# Mutating a minibinder against a Ruegeria pyrophosphatase

The target is a putative manganese-dependent inorganic pyrophosphatase from Ruegeria, possibly a single domain of it.

Target sequence: MRVSDYMTRTVVSLTRDTEILRALHLMHEHDISNAPVVDEEGTLIGILSDRDCIRGVIQGTYHSEFAGLVSDFMSGEVETVGPDDGLIEATRRLMDLPHRLYPVVAGGDLVGVISRRDIISALTEKWQWSS

Starting binder sequence: MDYSITIYEGDKRYVAEVDKDDYIYLYVEGKDPTETLPIKGSEKEAKKNVSKILREFIKKVKR

The two are predicted to dock like this:
């Protein structure tokens, strides 16, 4: 079982200049809790969670300020996995990390994302053989 | 650009870039620059179904 066998290849990506309220709306519309942040060339530069978005919106409301941009709240240090990584090993690593979605990177290029939901689907599929 | 939806397939990526006015720009990029087709499409009503528009674009360019 490899990451590439179960990863999501349709990726919603934000930019550093996306407004935080817009990012929250997009996450809700697409039923995602995390999104990669990319530059104009599609290069991964960060990750943003719905929790990050909520924090930005609350901060803006409390201080009567513009809520901010994705770049103001994103994590710039991004944990990634490779498409050829073993799924179980990747799962073990991801269970201890704060985000629910992790970019899949090959040769420096974003090629997908893998989520807890993808992992659950893979494990549930395999257990059908055990019954 | 405000956000994008990308479908990664092999060494190509099929991209829908959405601007702040919800205009959609569709293109494909690959390792070979000659495979890049910067096709611009504008469709205001599409902001709630950008993924569907991208998939339809992919079907058209693969014909």
């Amino acid at each position: 079982m490899r990451v590439s066998d179960y990863m999501t290849r349709t990726v919603v990506s934000l930019t550093r200049d996306t407004e935080i309220l817009r990012a929250l709306h997009l996450m809700h519309e697409h039923d995602i809790s995390n999104a990669p942040v990319v530059d104009e060339e599609g290069t991964l530069i960060g990750i943003l969670s719905d929790r990050d978005c909520i924090r930005g919106v609350i901060q803006g409301t409390y201080h009567s300020e513009f809520a901010g941009l994705v770049s103001d709240f994103m994590s710039g240090e991004v944990e990634t996995v490779g498409p050829d990584d073993g799924l179980i090993e990747a799962t073990r690593r991801l269970m201890d990390l704060p985000h629910r979605l992790y970019p899949v990177v090959a040769g420096g290029d974003l090629v997908g994302v893998i989520s807890r939901r993808d992992i659950i689907s893979a494990l549930t599929e395999k257990w059908q053989w055990s019954s | 650009m405000d956000y994008s939806i990308t479908i990664y397939e092999g060494d190509k990526r099929y991209v829908a870039e959405v601007d702040k006015d919800d205009y959609i720009y569709l293109y494909v990029e690959g390792k070979d620059p000659t495979e890049t087709l910067p096709i611009k499409g504008s469709e205001k009503e599409a902001k709630k179904n950008v993924s569907k528009i991208l998939r339809e674009f992919i079907k058209k360019v693969k014909r």

All structures and binding effects described here are computed predictions, not measurements.

## Mutant 1

Q: Are the binder mutations I5→M, Y8→W and D22→P likely to strengthen binding?

A: No, they probably weaken it greatly, so the starting design remains the parent sequence, the best so far. In that design, I5 and Y8 of the binder's first strand rest against target V12 and target V11, L110 and V111, respectively. Third-strand D22 forms a salt bridge with target R22. The mutant cannot be placed reliably, so contacts cannot apportion the blame.

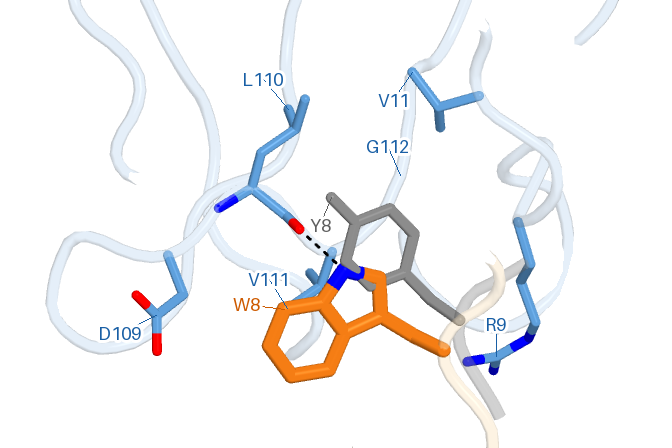
Y8→W near target R9, V11, L110 and V111, with the old side chain gray, the new one orange and the target blue. Only one of the repeated predictions is pictured each time, with dashes for its possible hydrogen bonds; the text follows the consensus of the predictions, so the two can differ.

## Mutant 2

Q: Is the I5→S mutant predicted to bind less well than the parent sequence?

A: Yes, far less well, and it is dropped. No dependable binding arrangement emerges. Small, polar serine presumably cannot replace the hydrophobic contact that isoleucine makes with target V12.

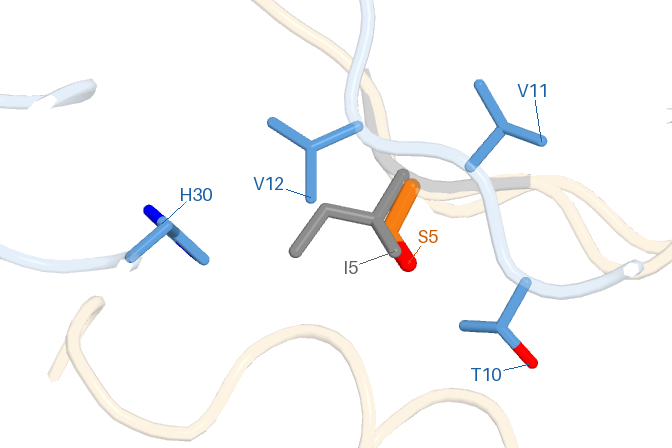
I5→S beside target T10, V11, V12 and H30.

## Mutant 3

Q: In what direction, if any, would Y3→W move predicted binding?

A: Upward, and W3 joins the parent sequence. Tyrosine at this first-strand position touches target L14 and L26, while tryptophan also reaches target V12 and H30. Its larger ring system probably covers this mostly hydrophobic patch more fully.

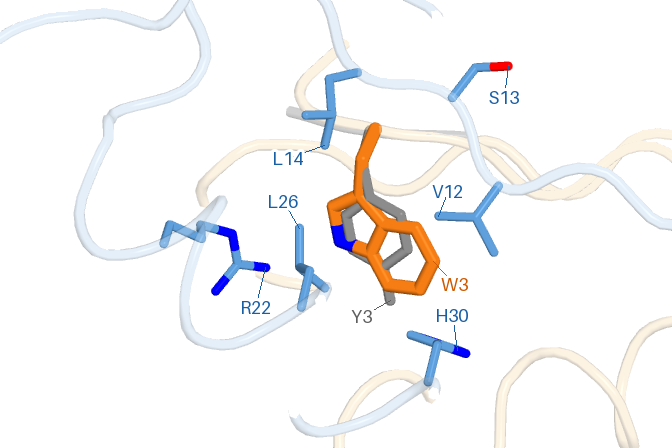
Y3→W among target V12, L14, L26 and H30.

## Mutant 4

Q: Do T6→S, P33→D and G41→P compromise modelled binding?

A: No, the mutant roughly matches the parent sequence, which is retained. Serine keeps the hydrogen bond from binder position 6 to target V11, a bond between backbones that needs no particular side chain. Binder positions 33, in the fourth strand, and 41, in a loop, make no lasting target contact before or after.

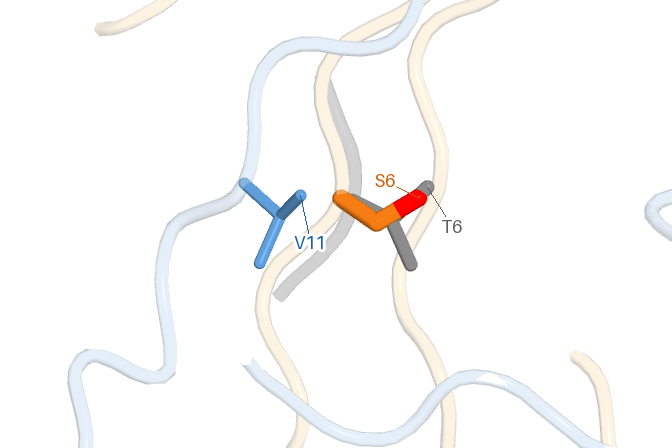
T6→S opposite target V11.

## Mutant 5

Q: Do S4→A, Y8→W and D22→N add up to a gain in affinity?

A: No, predicted affinity falls sharply, and none is kept. The backbone bonds at binder positions 4 and 8 survive, but W8 lies against only target V111, where tyrosine also covers target R9, V11 and L110. N22 reduces the salt bridge with target R22 to a hydrogen bond, and binder W3 loses target V12. A poor tryptophan fit at position 8 is plausible, but not isolated.

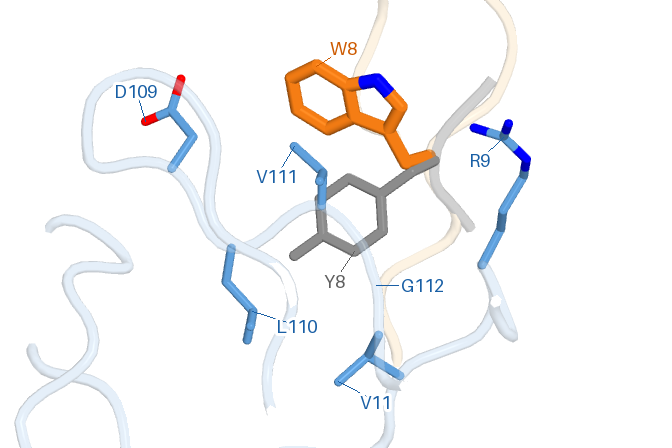
Y8→W with target R9, V11, L110 and V111.

## Mutant 6

Q: If a mutant with W3→F, T6→S and Y8→L were built, would it outbind the parent sequence?

A: Probably not; it is expected to fall far short and is discarded. F3 retains only target L26 from tryptophan's patch. L8 retains only target V111 and loses the backbone bond to target R9. Since mutant 4 tolerates S6, the smaller side chains at 3 and 8 are the likelier causes.

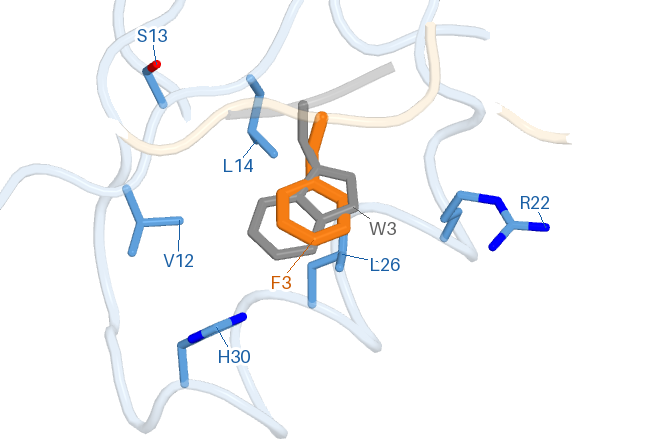
W3→F facing target V12, L14, L26 and H30.

## Mutant 7

Q: Is S4→A alone likely to strengthen binding?

A: No, it is probably neutral, and S4 stays. Alanine preserves the backbone bond to target S13, although binder W3 again loses target V12. This points to Y8→W, D22→N or both as the trouble in mutant 5.

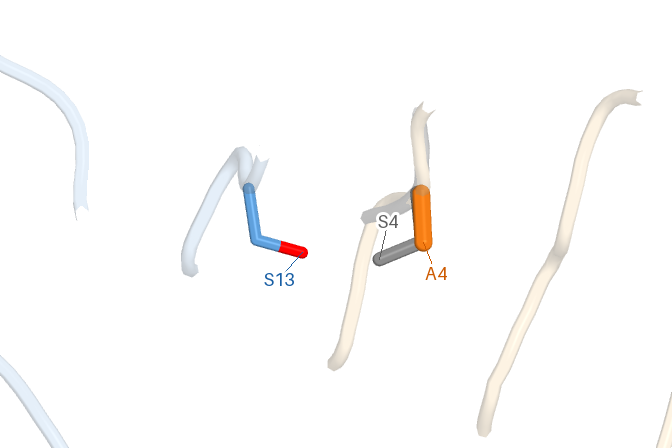
S4→A opposite target S13.

## Mutant 8

Q: With Y8→F, K20→Q and R55→L, is the design expected to bind less well?

A: No, about as well, and the parent sequence stands. F8 keeps tyrosine's contacts and adds target G112, suggesting that the ring matters more than the hydroxyl. Loop residue 20 gives up a faint contact with target D17, and helix residue 55 loses its hydrogen bond to target T10.

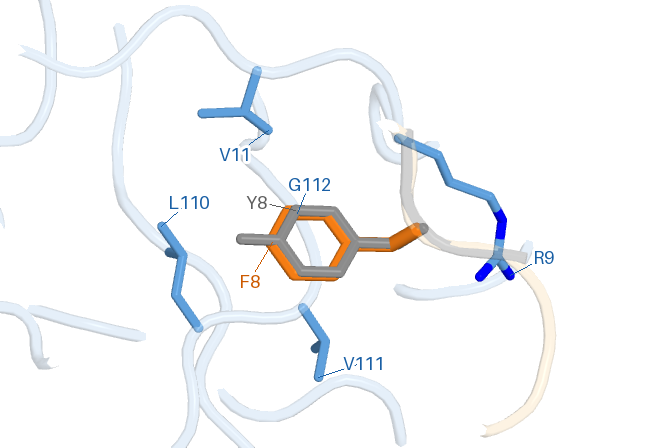
Y8→F among target R9, V11, L110, V111 and G112.

## Mutant 9

Q: Which way, if any, would R55→L alone move computed binding?

A: It stays about level, and R55 remains. Leucine cannot make arginine's hydrogen bond to target T10, so that bond appears to contribute little.

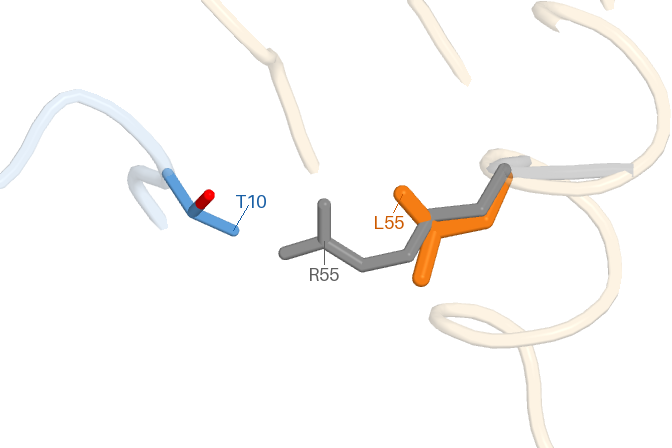
R55→L near target T10.

## Mutant 10

Q: Do R13→L, E29→K and K47→Y compromise binding relative to the parent sequence?

A: No, they bring a predicted improvement, and all are carried forward. In the second strand, R13 only grazes target E41, whereas L13 settles against target D109. Loop position 29, previously unengaged, now forms a salt bridge with target D109 and a hydrogen bond to the backbone of target E41. Lysine plausibly suits this acidic area better than glutamate.

On the helix, Y47 makes new contacts with target R22, H25, L26 and E29, including a hydrogen bond to that arginine. Binder Y8 meanwhile trades target V11 and L110 for M7. No single mutation can take the credit.

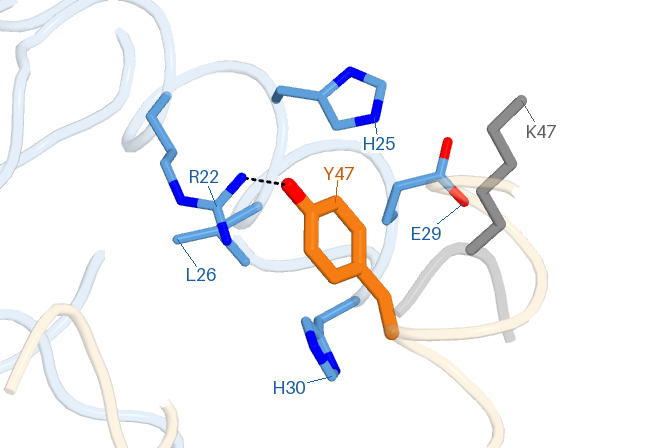
K47→Y beside target R22, H25, L26 and E29, with the old binder laid onto the new pose.

## Mutant 11

Q: Is Y8→R with L13→R and Y47→K a gain-of-affinity combination?

A: No, it greatly reduces predicted affinity and is rejected. R8 loses target M7, the reversions at 13 and 47 erase those positions' contacts, and binder K29 loses its bond to target E41. Replacing ring and aliphatic surfaces with flexible, charged chains probably loosens the interface.

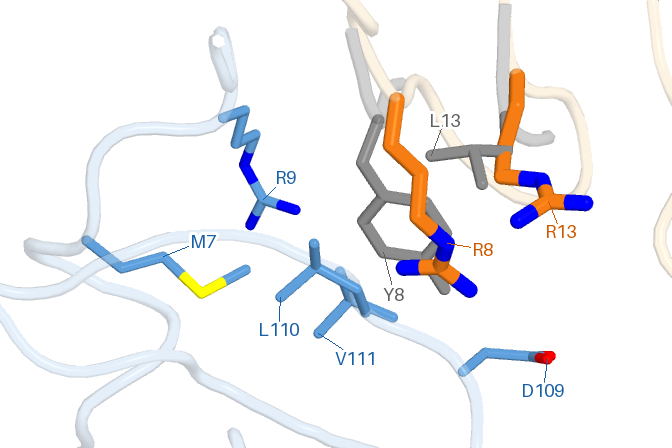
Y8→R and L13→R near target M7, R9, D109 and V111.

## Mutant 12

Q: Assuming Y8→R, D32→S and Y47→K were built together, would they beat the parent sequence?

A: Probably not; modelled binding is far weaker, so the parent stays. R8 again loses target M7, and K47 exchanges tyrosine's contacts for a positive charge near target R22, which may repel it. Loop position 32 stays out of steady contact. Keeping L13 is evidently not enough to rescue the design.

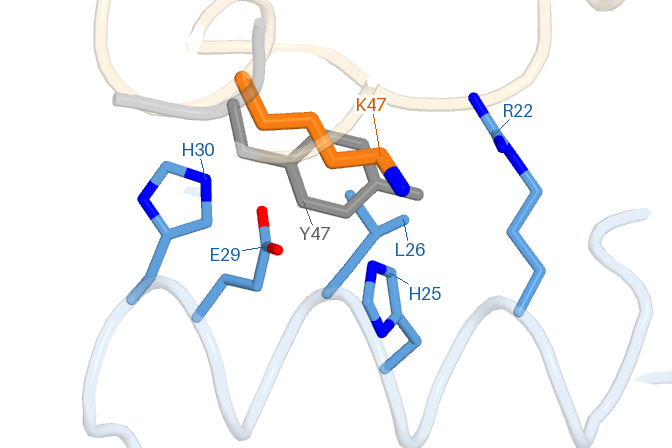
Y47→K beside target R22, H25, L26 and E29.

## Mutant 13

Q: Are W3→V, T6→M and Y8→W likely to tighten binding?

A: No, they probably weaken it severely and are set aside. The complex is too uncertain to yield contacts. Valine may be too small to span target V12, L26 and H30, and W8 appears in earlier poor mutants, but neither effect can be separated from that of M6.

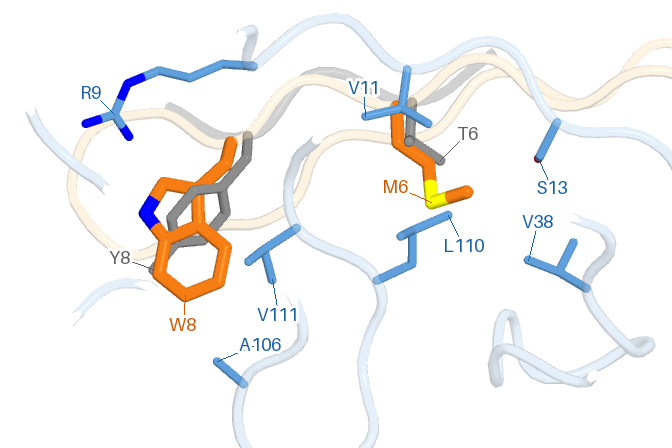
Y8→W and T6→M with target R9, V11, S13 and V111.

## Mutant 14

Q: Does the mutant carrying S4→M, Y47→L and R55→T bind less well in the predictions?

A: No, about equally well, leaving the parent sequence unchanged. M4 keeps its backbone bond and adds side-chain contact with target S13 and V38. L47 touches only target L26, and T55 loses target T10. Elsewhere, binder D2, W3 and K20 gain contacts with target T15, L14 and D17, respectively, so gains may offset losses.

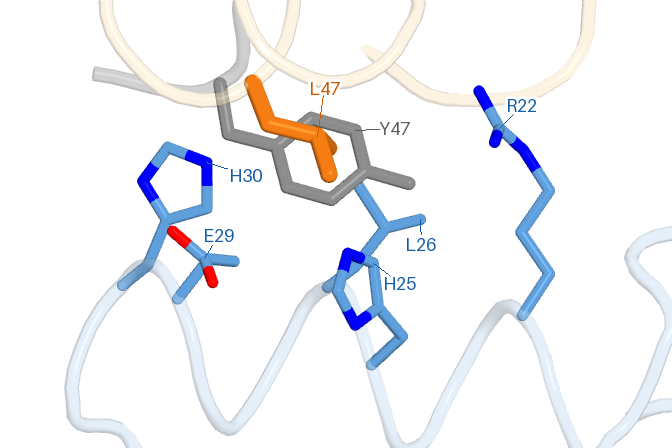
Y47→L facing target R22, H25, L26 and E29.

## Mutant 15

Q: In what direction, if any, would M1→W, L13→V and K44→N shift expected binding?

A: Downward, so none is adopted. At the binder's terminus, W1 swaps a packing contact with target T15 for a backbone hydrogen bond. On the helix, N44 loses lysine's contact with target E29. Binder V13 and K29 both disengage from target D109, which may contribute to the decline, while binder Y8 shifts from target M7 back to V11 and L110.

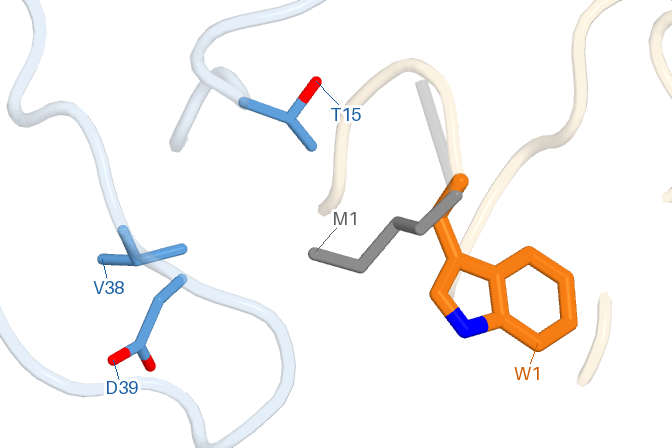
M1→W near target T15, V38 and D39.

## Mutant 16

Q: Do M1→I, W3→N and T6→D compromise predicted binding?

A: Yes, badly, and the parent sequence is kept. With no trustworthy placement, the cause is conjecture. Asparagine lacks tryptophan's broad surface for target V12, L26 and H30, and aspartate, a poor strand former, may disturb pairing with target V11.

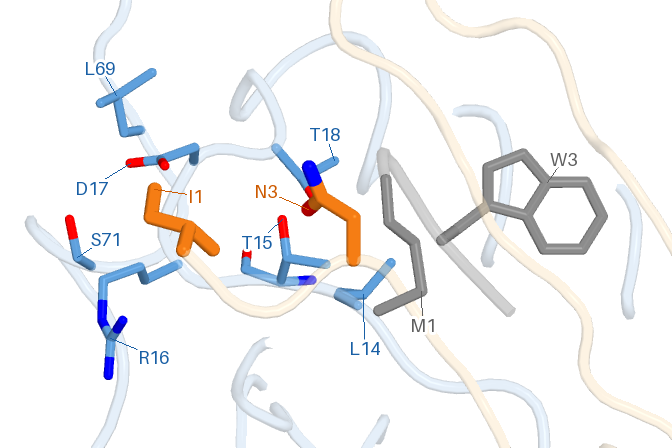
W3→N and M1→I near target L14, T15 and T18, with the mutant laid onto the earlier design's pose.

## Mutant 17

Q: Do I5→T, I7→L and K29→M yield a gain in affinity?

A: No, computed affinity drops steeply, and they are not retained. T5 only brushes target V12 and its neighbours, echoing the polar replacement in mutant 2. Uncharged M29 forfeits the bonds to target D109 and E41, and binder D22 loses its salt bridge to target R22. L7 keeps target T10 and adds R9, making it the least obvious culprit.

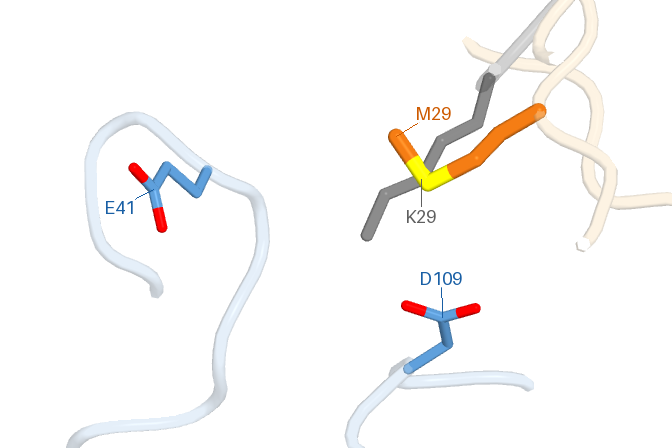
K29→M beside target E41 and D109.

## Mutant 18

Q: Would a binder built with W3→F, Y8→R and Y47→K outperform the parent sequence?

A: Probably not; it is predicted to bind far more weakly and goes no further. F3 touches target L14 and L26 but misses V12 and H30. R8 loses target M7 and the backbone bond to target R9, and K47 finds no stable partner. These losses may compound one another.

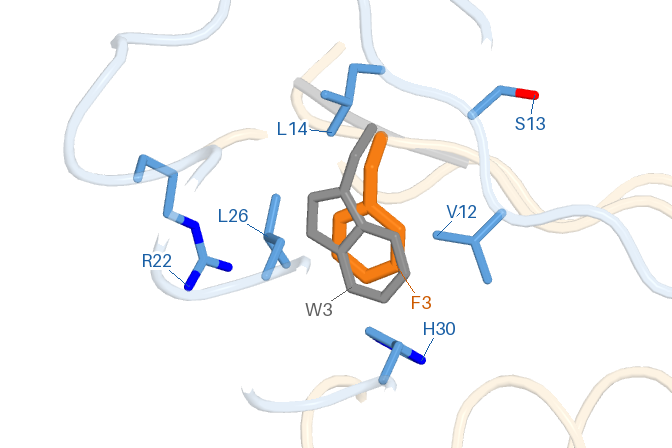
W3→F among target V12, L14, L26 and H30.

## Mutant 19

Q: Are K31→E, P33→V and S51→E likely to strengthen binding?

A: Yes, likely, and all are kept. On the helix, E51 leans against target T10, where serine has no steady contact. Positions 31, in a loop, and 33 remain unengaged. Binder D22 loses its salt bridge to target R22, and K29 sits less snugly on target D109, so the contacts do not fully explain the gain.

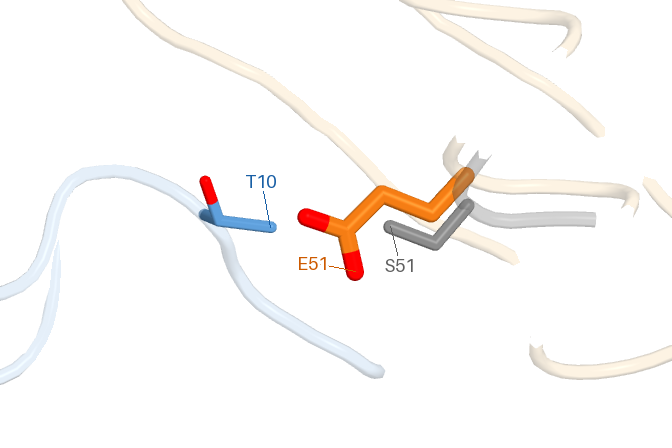
S51→E beside target T10.

## The resulting design

Mutant 19 is the best overall, with far better predicted binding than the start. It carries Y3→W, R13→L, E29→K, K31→E, P33→V, K47→Y and S51→E.

Final binder sequence: MDWSITIYEGDKLYVAEVDKDDYIYLYVKGEDVTETLPIKGSEKEAYKNVEKILREFIKKVKR

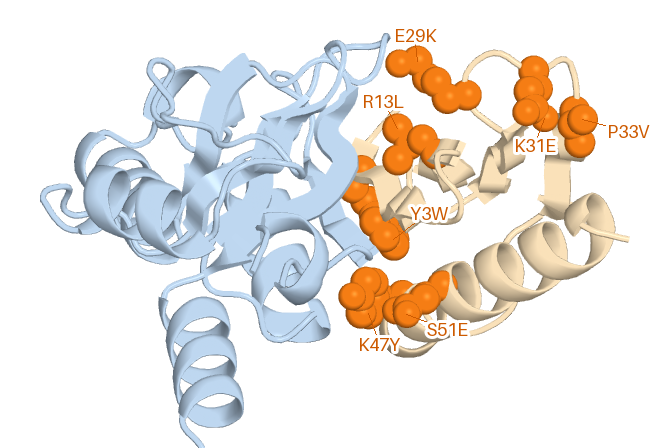
The whole final complex, with the target pale blue, the binder pale orange and side chains that differ from the start as orange spheres.

## What this target wants from a binder

The predictions favor a first strand whose positions 4, 6 and 8 pair by backbone with target S13, V11 and R9. Along it, they favor tryptophan at 3 for target V12, L26 and H30, hydrophobic isoleucine at 5 for target V12, and tyrosine or phenylalanine at 8 near target V111.

Beyond that strand, the evidence comes mostly from combined mutations. It favors leucine at 13 and lysine at 29 beside target D109, and glutamate at 51 beside target T10. Tyrosine at 47 belongs to an improved combination, though it has no steady contact in the final complex, where acidic binder D2 and E43 pair with target R22.

The predictions argue most directly against a small polar residue at 5. They also disfavor combinations that shrink W3, put tryptophan, leucine or arginine at 8, break the salt bridge to target D109, or return lysine to position 47 near target R22.